The target is a toxin from Rhodopseudomonas.

Target sequence: MAHNRRISPKARVDLDAIWSFIAADSEKAADAMIEQITAAFAMLTDNPNAGRLRPEISAAVRSFPVKRYLIFYVAEASGIKIIRVLHGRQDRSRQDLAP

Starting nanobody, numbered sequentially along the chain: QVQLQESGGGLVQAGGSLRLSCAASGRTSSIASSGWYRQAPGKEREFVATINVLGSTNYADSVKGRFTISRDNAKNTVYLQMNSLKPEDTAVYYCAASPRYFPPYVQPPPSSMDYWGQGTQVTVSS

In silico complex, binder last:
């Protein structure tokens, strides 16, 4: 019961990069973006089917938008696994989106 | 409006282990970073370990490999597992938290933390 969501190593790198990019201009704005994204993780943990299925990527992967970013995740028996968090205009055919 | 309460301190022989707990209450959803700090008699409060909301961690060099910080989100509790304890680990240990995000390459100084517990004594005897 202690594992309601998991953040993959690649997703942690994605989020650190998002923070660093925004923080170059404003640490307050960077912190706010992390807060919005992690609030979405909490909502998706409670509502794992809220995101759109992405069968062109993988049968199990869903995406959910937060501002300019997309959260890619899969539902698990006791929660969710966050796979990646990418800018919405990135070419996702070149990204590792495997669960 | 976050309250932090430490527990798990005590007296232990050198080489022993203790696990500290830090229970958070109040507006815990605003916490982006948590950490442990310690203060030995006559010394300044010093950084021990941090964990951010993404699960990334950082440790002071003096505790790397011996201490492990972890978090249970369902219980709003942060832990510090202390193994291979030495007499120089004797200190009051404080839990701290901040709404600021600290990336894993930063060791936040005590002045950067917004909320503090009251501290729990750890005494390591030879």
């Amino acid at each position: 019961m202690a594992h309601n969501r998991r953040i993959s190593p690649k997703a942690r790198v994605d989020l650190d990069a998002i923070w660093s990019f925004i923080a170059a201009d404003s640490e307050k704005a960077a912190d706010a973006m992390i807060e919005q994204i992690t609030a979405a993780f909490a909502m998706l943990t409670d509502n794992p089917n809220a995101g759109r299925l992405r069968p062109e990527i993988s049968a199990a992967v869903r995406s959910f938008p937060v501002k300019r970013y997309l959260i890619f995740y899969v539902a698990e028996a006791s929660g969710i696994k966050i796979i990646r968090v990418l800018h919405g205009r990135q070419d996702r055919s070149r990204q590792d989106l495997a669960p | 409006q976050v309250q932090l309460q430490e527990s798990g301190g005590g007296l232990v022989q050198a080489g022993g282990s203790l696990r500290l707990s830090c229970a958070a209450s109040g507006r815990t959803s605003s916490i982006a970073s948590s950490g442990w700090y310690r203060q030995a008699p006559g010394k300044e409060r010093e950084f021990v370990a941090t964990i951010n909301v993404l699960g990334s961690t950082n440790y002071a060099d003096s505790v790397k490999g011996r201490f492990t910080i972890s978090r249970d989100n369902a219980k709003n509790t942060v832990y510090l597992q202390m193994n291979s304890l030495k007499p120089e680990d004797t200190a009051v240990y404080y839990c701290a938290a901040s709404p600021r995000y600290f990336p894993p390459y930063v060791q936040p100084p005590p002045s950067s933390m917004d909320y503090w517990g009251q501290g729990t004594q750890v005494t390591v005897s030879s």

All structures and binding outcomes here are computed predictions, not measurements.

## Variant 1: P104G

What is P104G, in the binder's CDR3 loop, likely to do to binding?

It is predicted to enhance binding greatly and is carried forward. Pro104 rests against the target's Asp16, whereas Gly104 hydrogen-bonds to it through the backbone, and the binder's Pro103 now meets Asp16 too. Proline lacks an amide hydrogen, so replacing it probably supplies a donor for the carboxylate.

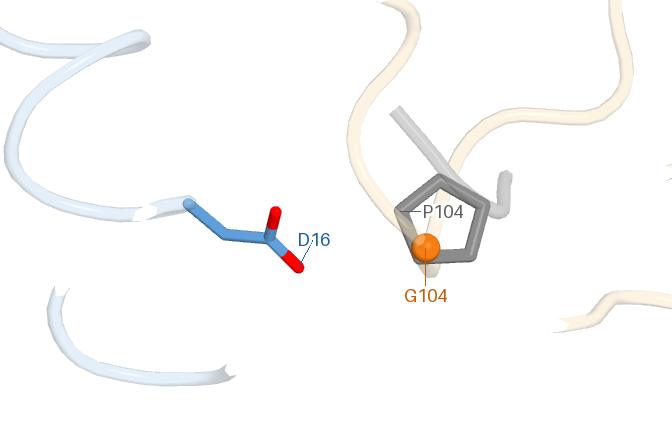
P104G beside target Asp16, with the old side chain gray, the new residue orange and the target's residues blue. In every panel, a dashed line is a polar contact in that particular model; a bond that most other predictions lack is treated as absent in the text.

## Variant 2: N52H

Would you keep or drop the N52H mutation in CDR2?

Drop it; predicted binding suffers badly. Asn52 only grazes target Asp16, but histidine makes no lasting contact, and the binder's Leu54 loses its packing against target Leu15. The larger ring may unsettle the loop.

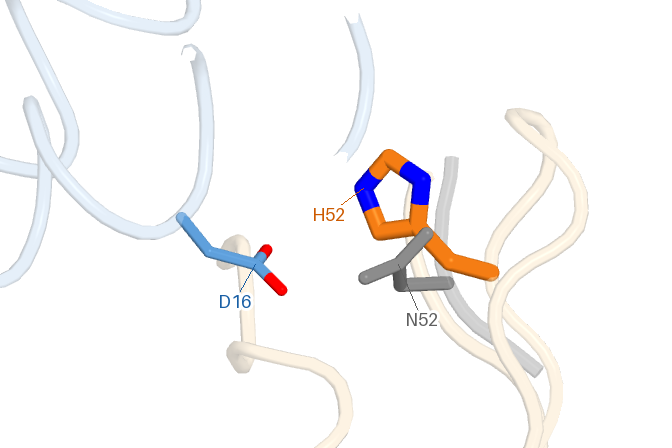
N52H near target Asp16.

## Variant 3: P103S

With P103S in CDR3, does the nanobody bind more tightly than the best design so far?

No; modelled binding is far weaker. Pro103 lies against target Asp16 and Trp19, while serine merely brushes target Asp31 in a different binding orientation. Proline's rigid, nonpolar ring probably both shapes the loop and suits the tryptophan.

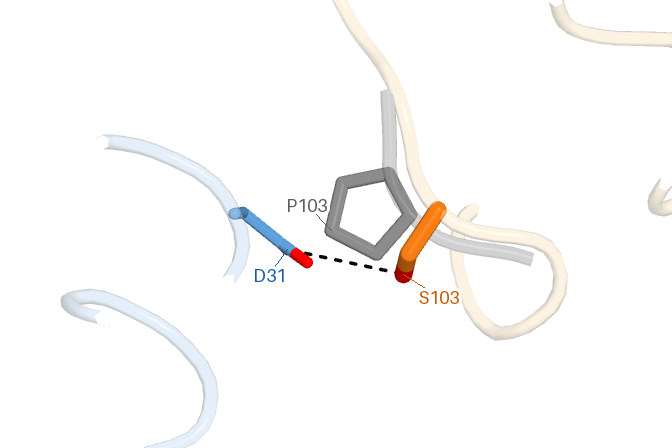
P103S with target Asp31, the old binder overlaid on the new pose.

## Variant 4: N52L and R100N

Does pairing N52L in CDR2 with R100N in CDR3 help or hurt?

It hurts predicted binding severely. Beforehand, Asn52 lightly touches target Asp16 and Arg100 forms a salt bridge with target Glu27. The variant cannot be placed reliably on the target, so its contacts cannot show which mutation is responsible.

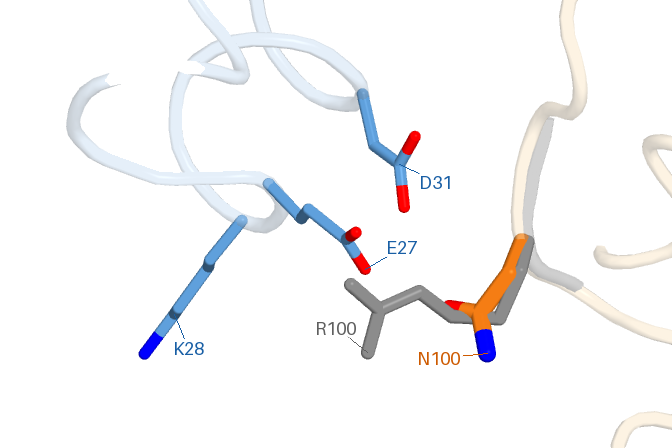
R100N overlaid on the earlier design's pose, with target Glu27, Lys28 and Asp31.

## Variant 5: G104Y

Does G104Y in CDR3 leave affinity intact?

No, predicted affinity drops. Tyrosine retains glycine's backbone hydrogen bond to target Asp16 and adds packing there, so the contacts do not explain the loss. Perhaps the loop prefers a shape that glycine adopts more easily.

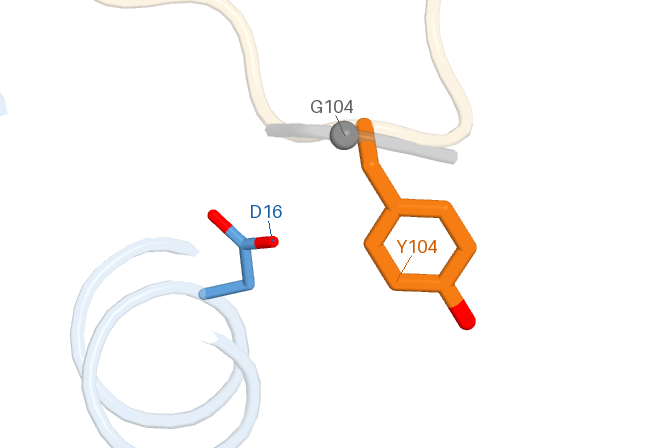
G104Y beside target Asp16.

## Variant 6: R100Y and G104V

How would you expect R100Y and G104V, both in CDR3, to affect complex formation?

It is predicted to be strongly disfavored, and no dependable binding orientation emerges. Tyrosine cannot reproduce arginine's salt bridge to target Glu27, and branched valine may strain the backbone that bonds to target Asp16. The two effects cannot be separated here.

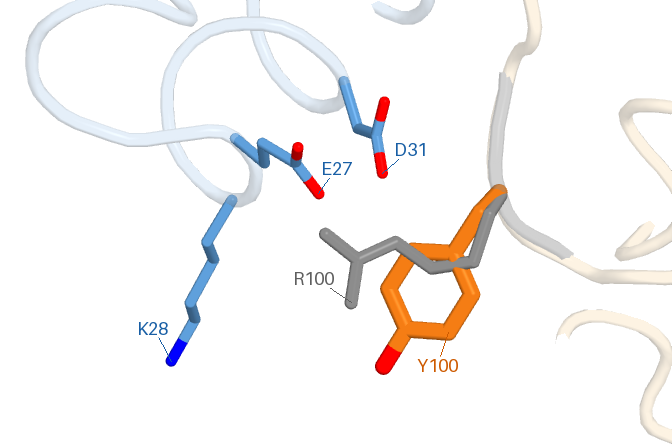
R100Y overlaid on the earlier design's pose, with target Glu27, Lys28 and Asp31.

## Variant 7: Y101W

What is Y101W in CDR3 likely to do to binding?

It is expected to diminish binding sharply. Tyr101 hydrogen-bonds to target Asp16, nestles against target Trp19 and Ile34, and bonds through its backbone to target Asp31. With tryptophan the binder's placement becomes uncertain, possibly because the larger ring fits this spot poorly.

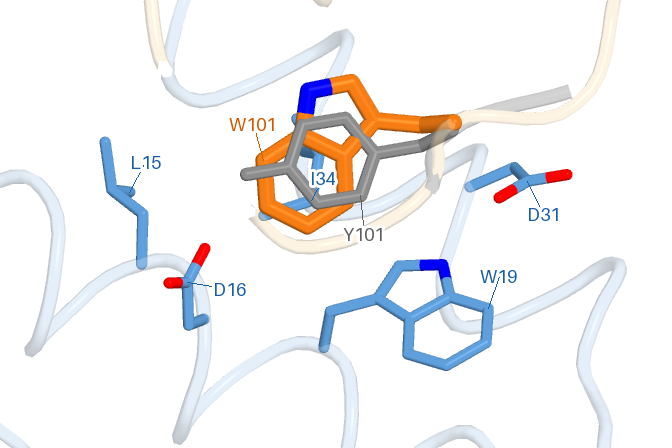
Y101W among target Leu15, Asp16, Trp19, Asp31 and Ile34.

## Variant 8: S30K and A32L

Would you keep or drop a variant with S30K and A32L in CDR1?

Keep it; predicted binding improves, and both mutations join P104G. Neither original residue holds a contact with the target. Now Leu32 packs against target Asp31 and Glu35, Lys30 grazes Glu35, and the binder's Val53 settles against target Thr38. The longer side chains plausibly widen the interface, though neither can be credited alone.

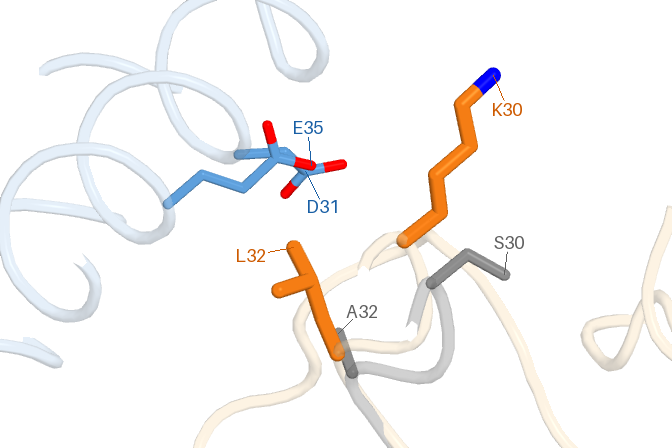
A32L and S30K with target Asp31 and Glu35.

## Variant 9: L54V

With L54V in CDR2, does the nanobody bind more tightly than the best design so far?

Yes, it is predicted to, and L54V is carried forward. Leucine contacts target Ile7 and Leu15 and makes a backbone hydrogen bond to target Arg12. Valine keeps only Leu15, but the binder's Ser56 gains a hydrogen bond to target Asp16. The shorter side chain may let the loop sit more favorably.

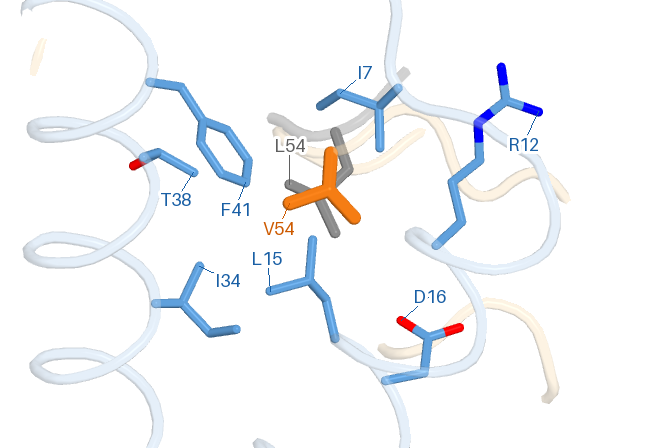
L54V with target residues including Ile7, Arg12, Leu15 and Asp16.

## Variant 10: R100N

Does R100N on its own help or hurt?

Neither; predicted binding is about the same, and Arg100 stays. Asparagine gives up the salt bridge to target Glu27 and just skims target Asp31, so the bridge seems dispensable. This casts suspicion on N52L in variant 4, although the surrounding design has since changed.

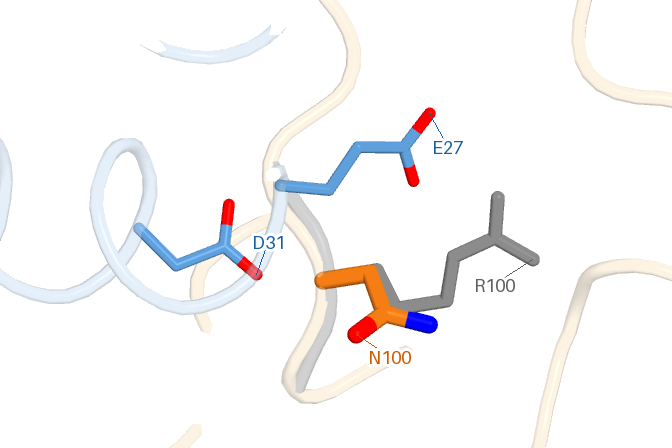
R100N with target Glu27 and Asp31.

## Variant 11: S56K

Does S56K in CDR2 leave affinity intact?

No, computed affinity falls steeply. Serine's hydrogen bond to target Asp16 gives way to lysine lying against target Arg12, probably an awkward neighbor for another positive charge. A new salt bridge between binder Lys30 and target Glu35 does not compensate.

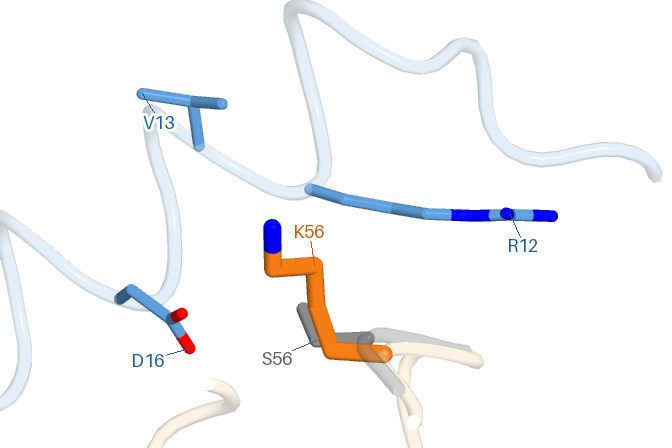
S56K with target Arg12, Val13 and Asp16.

## Variant 12: Y105T

What do you predict Y105T in CDR3 does to complex formation?

It is predicted to leave it essentially unaffected, and Tyr105 stays. Tyrosine hydrogen-bonds to target Ser20, while the shorter threonine makes no persistent contact. That bond apparently adds little, perhaps because water can replace it.

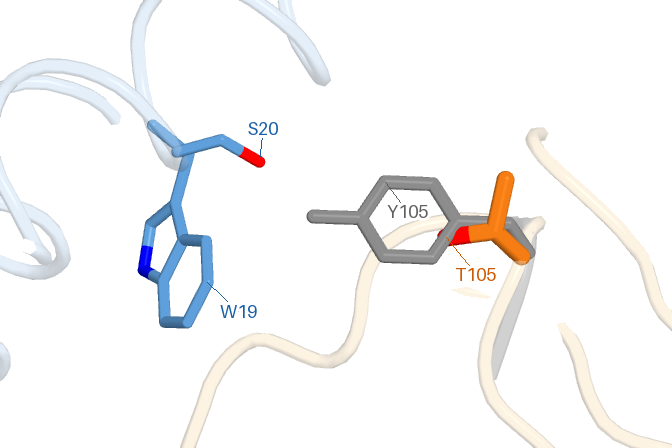
Y105T near target Trp19 and Ser20.

## Variant 13: Y101W

Now that CDR1 and CDR2 have changed, what is Y101W likely to do to binding?

It is predicted to diminish it. Tryptophan preserves tyrosine's hydrogen bonds to target Asp16 and Asp31 and its contacts with target Trp19 and Ile34, but packs against target Leu15 instead of Asp16. Binder Val54 reaches target Ile7, while binder Ser56 loses its bond to Asp16, suggesting that the bulkier ring disturbs CDR2.

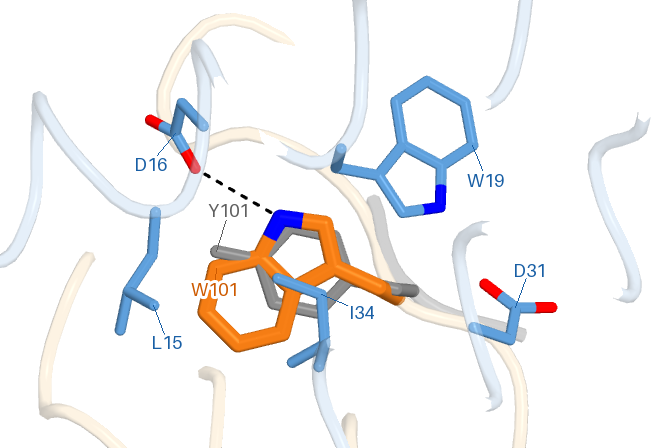
Y101W with target Leu15, Asp16, Trp19, Asp31 and Ile34.

## Variant 14: V53L and S56K

Would you keep or drop the CDR2 pair V53L and S56K?

Drop it; modelled binding suffers greatly, and the binder sits differently. Val53 lightly touches target Ile34 and Thr38, whereas Leu53 meets target Arg12 and Leu15. Position 56 trades its bond to target Asp16 for contact with target Trp19. S56K is very costly alone and could account for the loss.

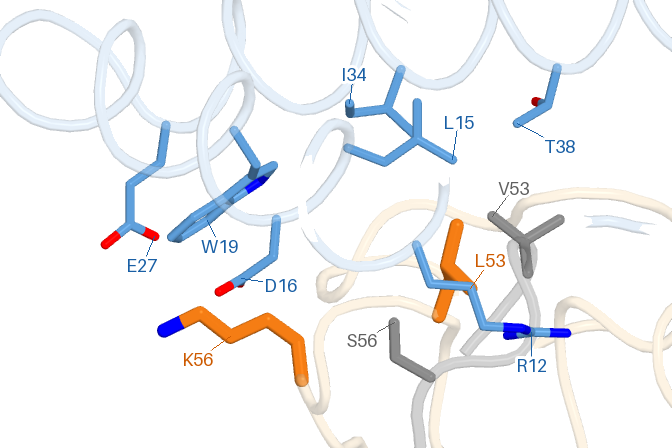
V53L and S56K with target residues including Arg12, Leu15, Asp16 and Trp19.

## Variant 15: S112E

With S112E in CDR3, does the nanobody bind more tightly than the best design so far?

No, predicted binding is essentially unchanged, and Ser112 stays. Neither serine nor glutamate engages the target consistently, so the added charge is probably too distant to matter.

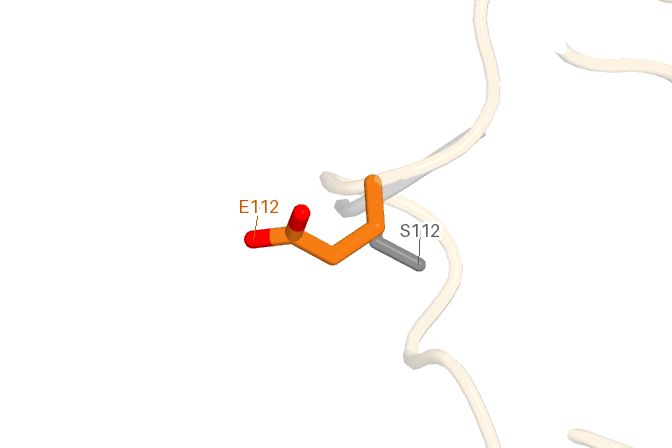
S112E, with no target residue near enough to be drawn.

## Variant 16: L32F and V54D

Does combining L32F in CDR1 with V54D in CDR2 help or hurt?

It hurts predicted binding badly, leaving no trustworthy arrangement of the complex. Before the change, Leu32 lies against target Asp31 and Glu35, and Val54 against target Leu15. Placing charged aspartate by that leucine is likely costly, though phenylalanine may contribute too.

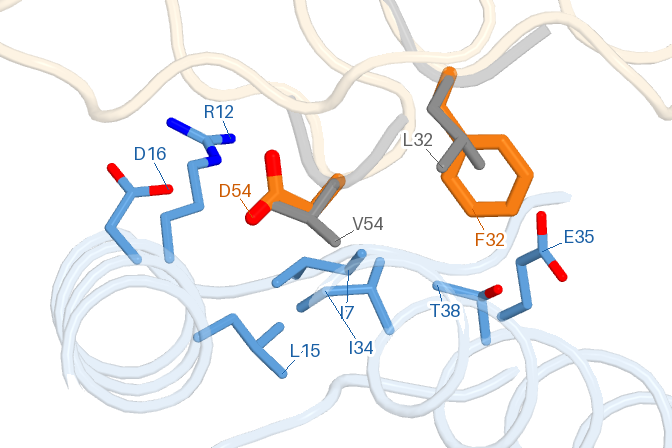
L32F and V54D overlaid on the earlier design's pose, with target residues including Leu15, Ile34 and Glu35.

## Variant 17: L32F and R100I

Does L32F together with R100I leave affinity intact?

No, predicted affinity drops sharply. Phe32 keeps leucine's contact with target Glu35 but not Asp31, and Ile100 loses the bridge to target Glu27 without finding another partner. Binder Tyr101 also loses its backbone bond to Asp31. Since R100N is tolerated, disruption around Asp31 seems a likelier cause than the missing bridge, but either mutation could produce it.

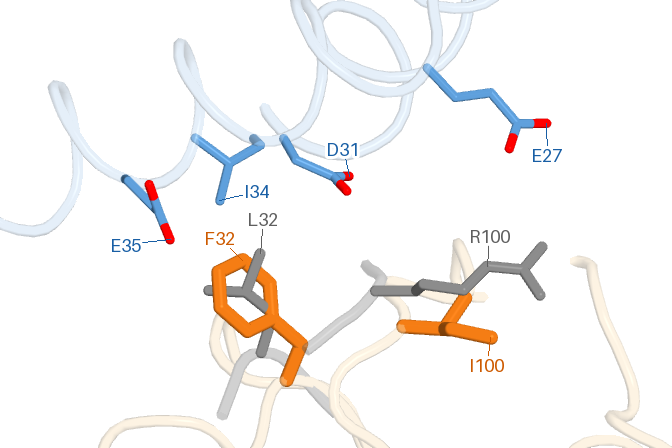
L32F and R100I with target Glu27, Asp31, Ile34 and Glu35.

## Variant 18: S56D

How would you expect S56D in CDR2 to affect complex formation?

It is predicted to be disfavored. Aspartate rests against target Arg12 but puts a negative charge near target Asp16, serine's former hydrogen-bond partner. Repulsion may shift the interface, since binder Gly104 loses its bond to Asp16 and binder Tyr105 its bond to target Ser20.

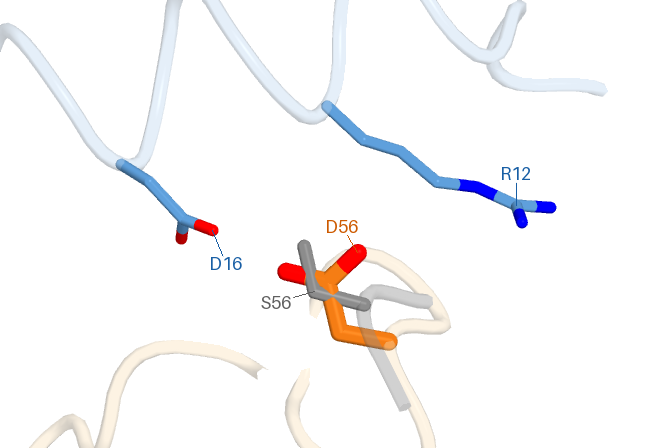
S56D with target Arg12 and Asp16.

## Variant 19: V54Y and G104K

What are V54Y in CDR2 and G104K in CDR3 likely to do to binding?

They are predicted to diminish it greatly. Where valine touches only target Leu15, Tyr54 adds packing against target Ile7, Ile34 and Phe41, plus hydrogen bonds to target Arg12, Ile34 and Thr38. Lys104 retains the backbone bond to target Asp16. Binder Lys30 gains a salt bridge to target Glu35 and binder Leu32 reaches Ile34, but binder Ser56 loses its bond to Asp16. That loss, or loop strain from either larger residue, may outweigh the added contacts.

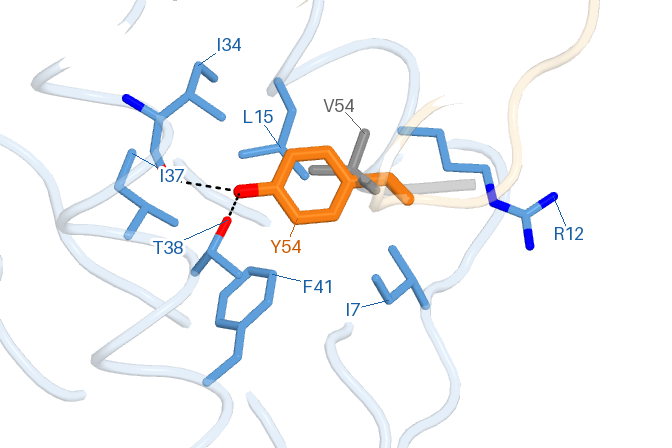
V54Y with target residues including Ile7, Arg12, Leu15, Ile34, Thr38 and Phe41.

## What the predictions favor

The best design overall is variant 9, which carries S30K, A32L, L54V and P104G. Its interface is modelled with confidence, and it is predicted to bind far better than the starting nanobody.

Final sequence: QVQLQESGGGLVQAGGSLRLSCAASGRTSKILSSGWYRQAPGKEREFVATINVVGSTNYADSVKGRFTISRDNAKNTVYLQMNSLKPEDTAVYYCAASPRYFPGYVQPPPSSMDYWGQGTQVTVSS

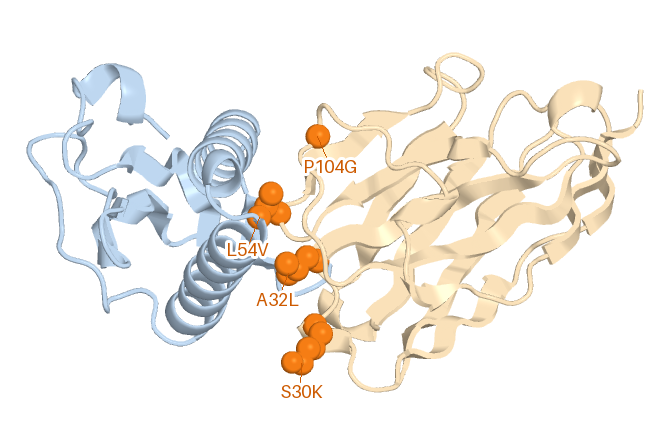
The final complex, with the target pale blue, the binder pale orange and side chains that differ from the start as orange spheres.

The predictions favor a binder that surrounds the target's Asp16 with hydrogen bonds: from a small, neutral serine at 56, a tyrosine at 101 and the backbone of a glycine at 104. Packing against the target's helices completes the interface. Binder Tyr101 and a rigid Pro103 cover target Trp19, and a compact, nonpolar Val54 meets target Leu15. Binder Leu32, favored together with Lys30, lies along target Asp31 and Glu35.

The predictions argue against either charge at binder position 56, extra bulk at 101 or 104, and replacing Asn52 or Pro103. Charged or aromatic residues at 54 and phenylalanine at 32 also look risky, though they appear only in pairs of mutations. Positions 100, 105 and 112 tolerate the single mutations tried. Added contacts alone do not ensure better predicted binding, especially when they cost a hydrogen bond to the target's Asp16.